Q: The target is the RNA-binding PUA-like domain-containing protein of an archaeal rRNA small subunit methyltransferase F: MMQHLKILNSKEQKNIRKLLKEEFGFEETLEYVFLINNKQRVYIINRDIERVDLETLRIDAMGLYFGTLEGGGLRLSIEGSQIIGPKANKNILEINDKQFELWLKGVDFEIETTLLGFVLVKYEKEFVGCGRIKNDVLMNFVPKARRLTVVNK

The starting minibinder is: MSKYKKLLKKLFRVLMKSLKLLQRAKINFAESNKEIKKEYKKEEKEYKKLKKEVEKEGKKEEKKQ

The two are predicted to dock like this:
């Protein structure tokens, strides 16, 4: 059985928009229905399905994983960073080729930055996820399925 | 550019294409997503193939250290 998803009400959607503004300076309108599961994972779907019973949307209509509410903030998925990043103006962290390799390996690494907290990680012209800066370390949240396997030496 | 770096760049491009297809497939409901979902599965298969190639080449690079 697929996990149960709750449709966010107006107040809950305002909170999502508030976090996006505070974290990433994103103020654009999002034309989605927001859903959340019991593990605070937020999903988005096209508003056009508002007349469809969610019970009939079981396995094939989960929506796109957008991010997770944690630590009083919103940690975006890779896909969420691609939606939010192009119109964000805050906490964007550009990484080079070597750092991108580490990023895909799921490796936390030191990075010189004045940024703190959740950041939108940008490689070349693409957003490749959301990370967290703490103590000059970029913490990685690349899903295990996307990570390159680290070779034991 | 080394073979490893070329493969890594190719993996990156396939990942970006796959993510765009996933966004279109998962945000939209309706039968029209059927073709998008098929293309997404194709790109995911290619991603997995490239991932294995990158990992194999990465092991060779680390053994040189």

How does it sit?

A: All structures and outcomes here are computed, not measured. The binder's first helix runs from target E101, past F100 and Y123, to L64 and N46. Its second helix lies along target R146 to V151.

Q: Round 1 changes the binder's F to S at position 12 and Y to E at position 47. What happens?

A: The modelled interface deteriorates sharply. Binder F12 rests against target F100, Y123 and E126, and binder Y47 against target R146. Without these rings no reliable placement emerges, perhaps because too much packing is lost.

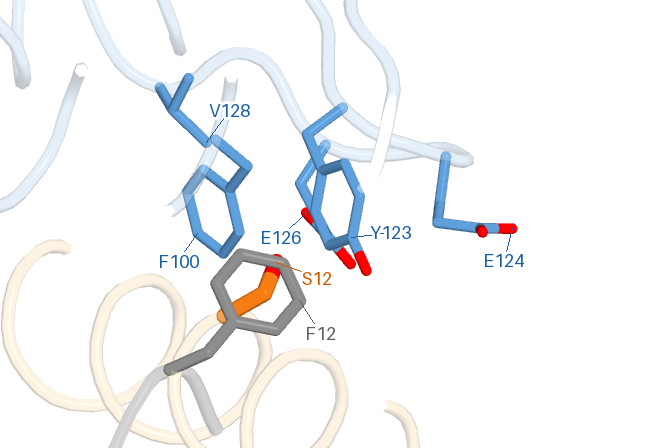
F to S at position 12 near target F100, Y123 and E126, with the old side chain gray, the new orange and target residues blue. Each close-up shows one of several predicted models, with close polar atoms joined by dashes; the text goes by what most predictions agree on, which may be fewer bonds.

Q: And round 2, F to H at position 12 with V to L at position 54?

A: The predicted effect is neutral, so neither is kept. Histidine retains phenylalanine's neighbours, and leucine, like valine, touches target L148. A ring for a ring and one aliphatic group for another seem tolerated.

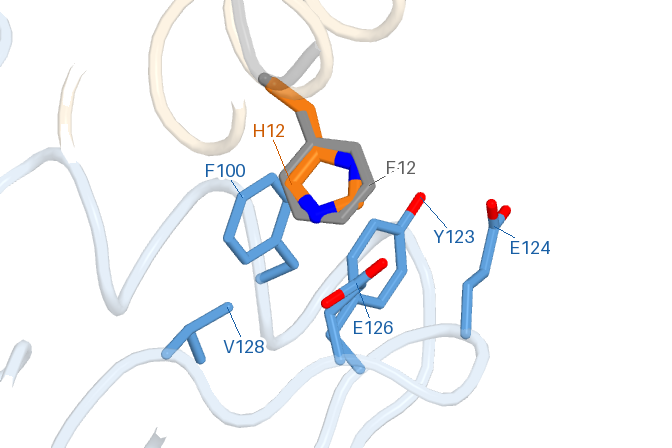
F to H at position 12, beside target F100, Y123 and E126.

Q: What if round 3 pairs F to H at position 12 with K to S at position 26?

A: The effect is predicted to be negative, and the binder's placement becomes uncertain. Binder K26 lies against target G63 and L64, which serine may be too short to reach. Round 2 points suspicion toward the serine without isolating it.

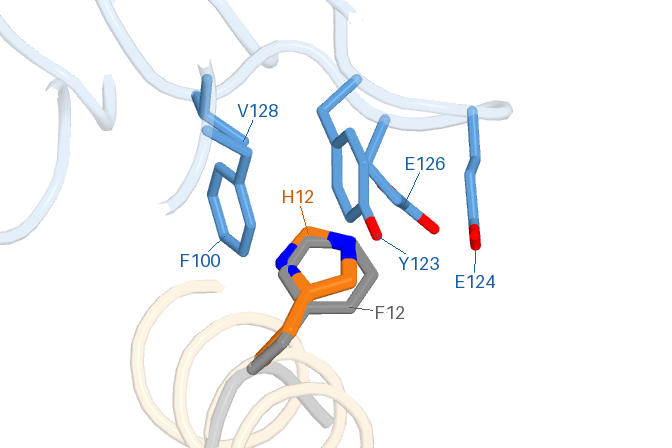
F to H at position 12, with target F100, Y123 and V128.

Q: Round 4 brings Y to N at position 4 and K to Q at position 51. Any difference?

A: The modelled interface holds level, and the starting design remains the current lead. Binder N4 only grazes target E101, losing tyrosine's hydrogen bond, while binder Q51 adds hydrogen bonds to the target backbone at A145 and R146. Loss and gain may cancel.

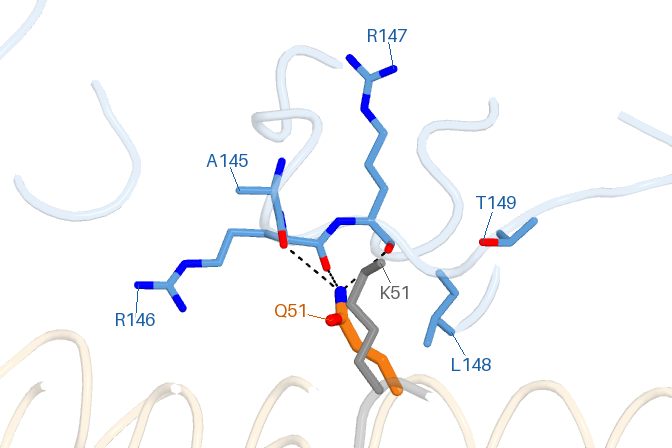
K to Q at position 51, along target A145 to T149.

Q: How about round 5, F to Y at position 12?

A: The modelled interface improves, making this the current lead. The ring still nestles among target F100, Y123 and E126, and now hydrogen-bonds to the backbone of Y123. The added hydroxyl probably anchors a ring that already fits.

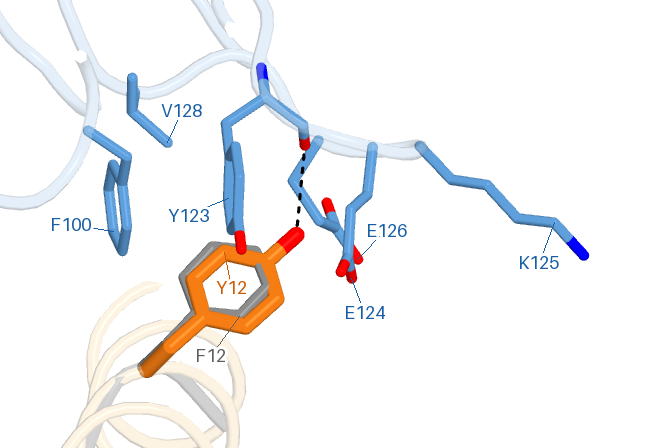
F to Y at position 12, among target F100, Y123 and E126.

Q: What comes of round 6, L to Y at position 11 and K to R at position 20?

A: A strongly negative predicted effect, with no dependable pose. In the current lead, binder L11 brushes target L148, and binder K20 forms a salt bridge with target E126. Arginine preserves the charge, so tyrosine's bulk is the likelier problem, though unproven.

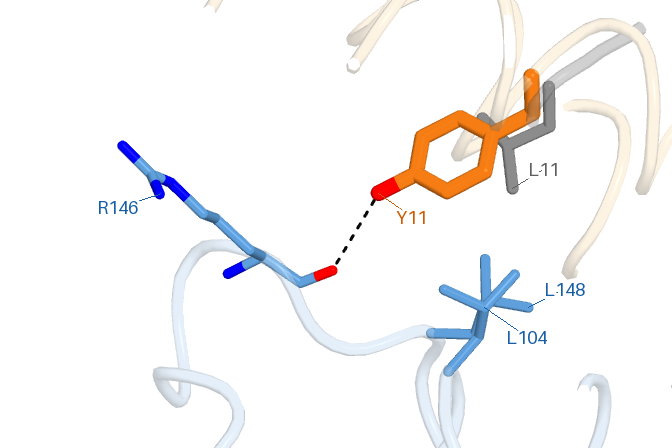
L to Y at position 11, near target L104, R146 and L148.

Q: Round 7 is Y to G at position 4. How does it fare?

A: The modelled interface deteriorates. Tyrosine leans on target E101 and hydrogen-bonds to it, whereas glycine makes no lasting contact. Glycine's flexibility may also loosen the start of the helix.

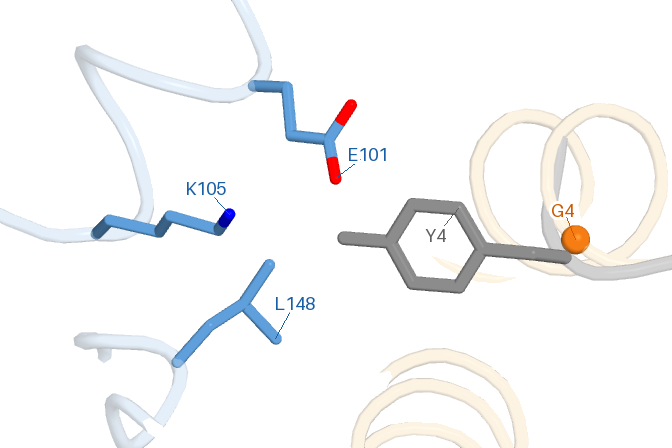
Y to G at position 4, near target E101 and K105.

Q: And L to Y at position 19 with K to Y at position 51, in round 8?

A: The predicted effect is heavily negative, leaving no trustworthy placement. Binder L19 sits against target I78 and E79, while binder K51 hydrogen-bonds to the backbone of target R147. A rigid ring might crowd either site.

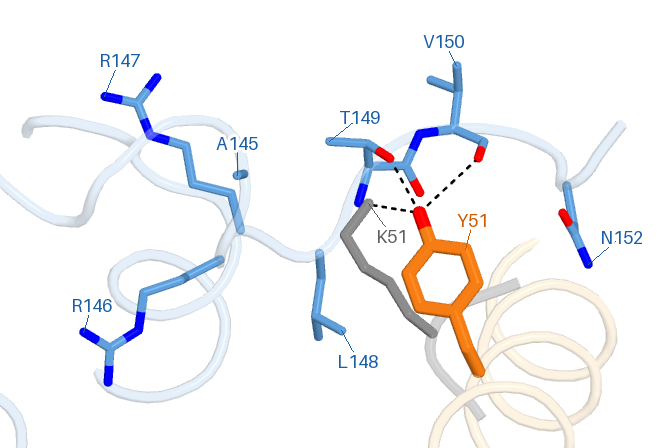
K to Y at position 51, beside target R147 and L148.

Q: What does K to R at position 9 do in round 9?

A: It leaves the modelled interface about as good as before, so lysine stays. Arginine keeps the hydrogen bond to target Y123 and the salt bridge to E124, but loses the bridge to D97. Either positive side chain seems to suit this acidic patch.

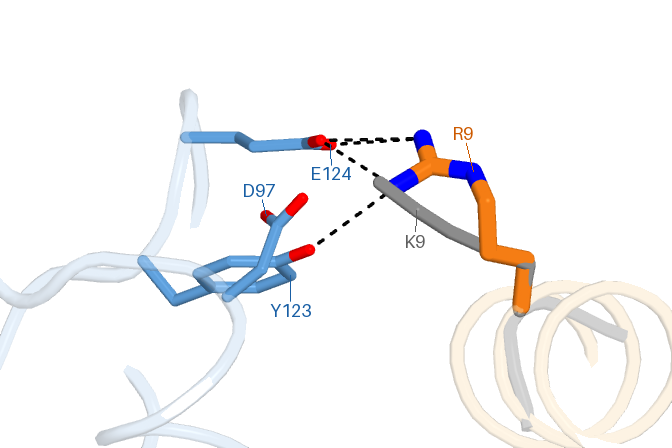
K to R at position 9, with target D97, Y123 and E124.

Q: Round 10 combines K to V at position 20 and I to A at position 27. The result?

A: The modelled interface deteriorates badly, and the binder cannot be placed with confidence. Valine cannot form lysine's salt bridge with target E126. Alanine could keep isoleucine's backbone hydrogen bond to target N46, but would probably underfill the space by Y32, I44 and L64. Either loss could matter.

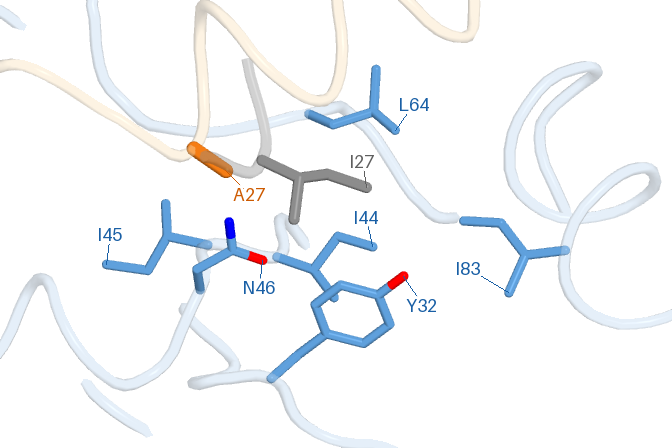
I to A at position 27, among target Y32, I44, N46 and L64.

Q: What about Y to D at position 47, in round 11?

A: The predicted effect is large and negative, with no reliable pose. Tyrosine lies against target R146 and hydrogen-bonds to its backbone. An acid might seem a natural partner for arginine, but the ring's reach and flat surface apparently matter more, consistent with round 1.

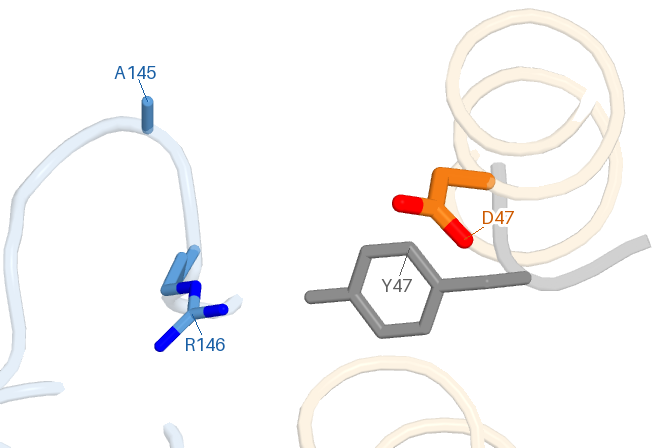
Y to D at position 47, beside target A145 and R146.

Q: Round 12 changes Y to W at position 12. What follows?

A: The modelled interface deteriorates. Tryptophan keeps target F100 but trades Y123 and E126 for L104 and V128, giving up the backbone hydrogen bond. Binder K9 also loses its links to target D97 and Y123, suggesting that the larger ring disturbs its surroundings.

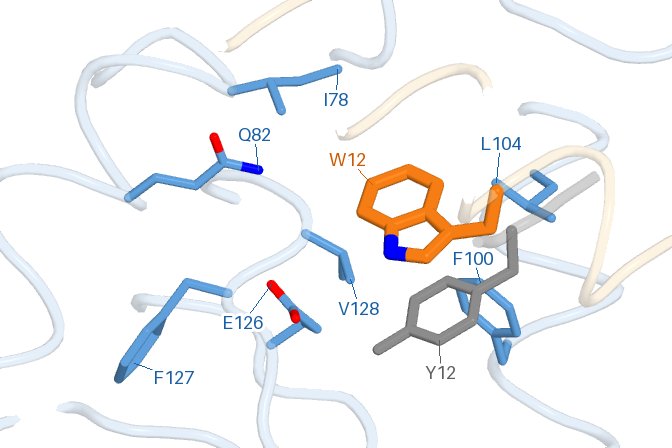
Y to W at position 12, near target F100, L104 and V128.

Q: And round 13, L to A at position 19 with Q to T at position 23?

A: The predicted effect is positive, and both changes join Y12 in the current lead. Binder A19 keeps target E79 but releases I78; binder T23 keeps target L64 but loses E79 and the hydrogen bond to Q82. Elsewhere, binder L11 settles onto target L148 and binder Y12 reaches target E124 and V128, though binder E44 loses its salt bridge to target R146. Smaller side chains may let the helix seat better, but neither change can be credited alone.

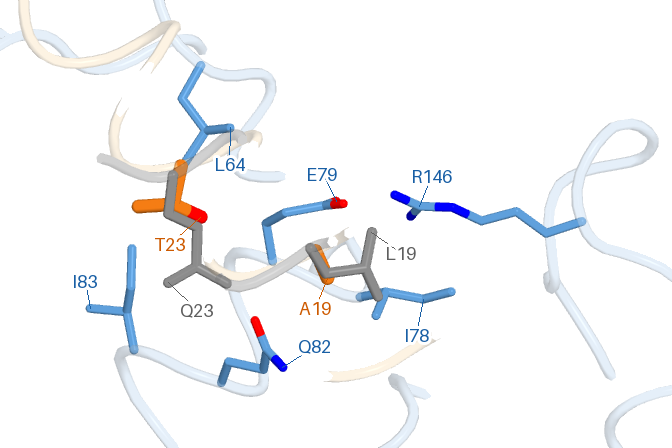
L to A at position 19 and Q to T at position 23, facing target L64, I78, E79 and Q82.

Q: Round 14 has L to M at position 8 and N to Y at position 28. What do they do?

A: Their predicted effect is negligible, and neither is carried forward. Methionine keeps target E101 and adds F100 and L148. In the binder's loop, tyrosine touches target N46 but loses asparagine's hydrogen bond to it, possibly offsetting that extra packing.

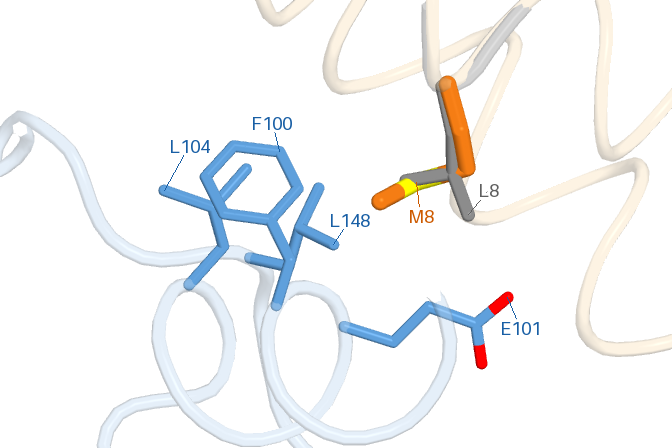
L to M at position 8, near target F100, E101 and L148.

Q: What of round 15, K to L at position 17 and K to E at position 59?

A: The modelled interface deteriorates greatly. Neither position touches the target steadily, before or after, and although binder K51 slips off target L148, the contacts do not explain so large a drop.

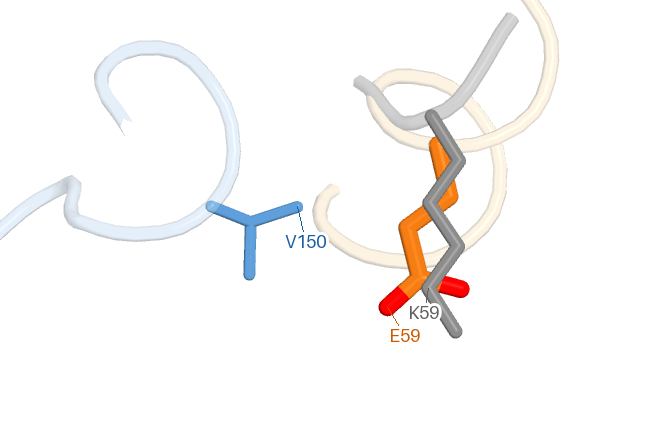
K to E at position 59 near target V150, with the old binder laid onto the new pose.

Q: Round 16 makes K to R at position 20 and F to P at position 29. How does that go?

A: The modelled interface improves, and both changes enter the current lead. Binder R20 keeps the salt bridge to target E126, and its backbone hydrogen-bonds to target Q82. Binder P29 keeps target I49 and exchanges L57 for I45, perhaps also stiffening the loop. Their contributions cannot be separated, but arginine's presence here further implicates position 11 in round 6.

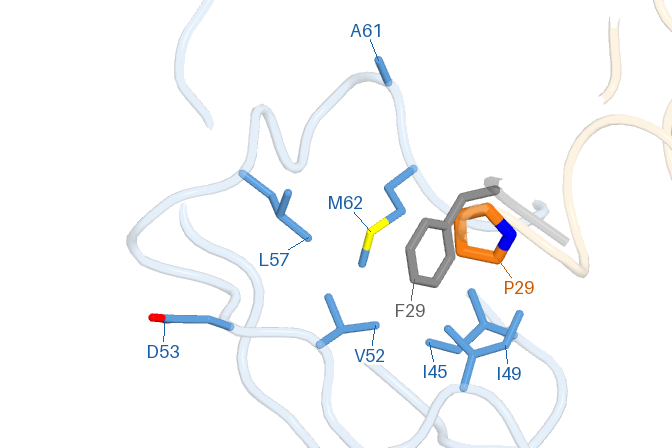
F to P at position 29, near target I45, I49 and L57.

Q: Which design is best overall?

A: The one from round 16, predicted to be far better than the start, with Y12, A19, R20, T23 and P29: MSKYKKLLKKLYRVLMKSARLLTRAKINPAESNKEIKKEYKKEEKEYKKLKKEVEKEGKKEEKKQ

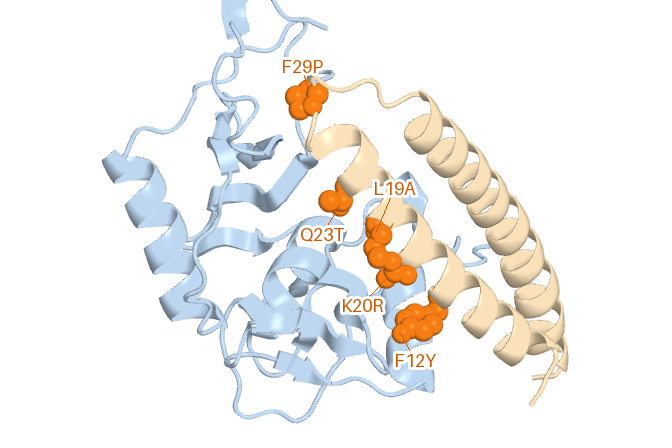
The final complex, with the target pale blue, the binder pale orange and side chains that differ from the start as orange spheres.

Q: So what does this target want from a binder?

A: The predictions most clearly favor tyrosines that both pack and hydrogen-bond: position 12 at target Y123, position 47 at R146 and, less strictly, position 4 at E101. Position 9 accepts lysine or arginine beside target E124.

Paired changes give more tentative support for small residues at binder positions 19 and 23, a positive charge at 20, a long side chain at 26, a substantial hydrophobic one at 27 and proline at 29.

The predictions disfavor glycine at 4, tryptophan at 12 and an acid at 47. They also urge caution over tyrosine at 11, tyrosines at 19 and 51 together, and replacing both lysines at 17 and 59.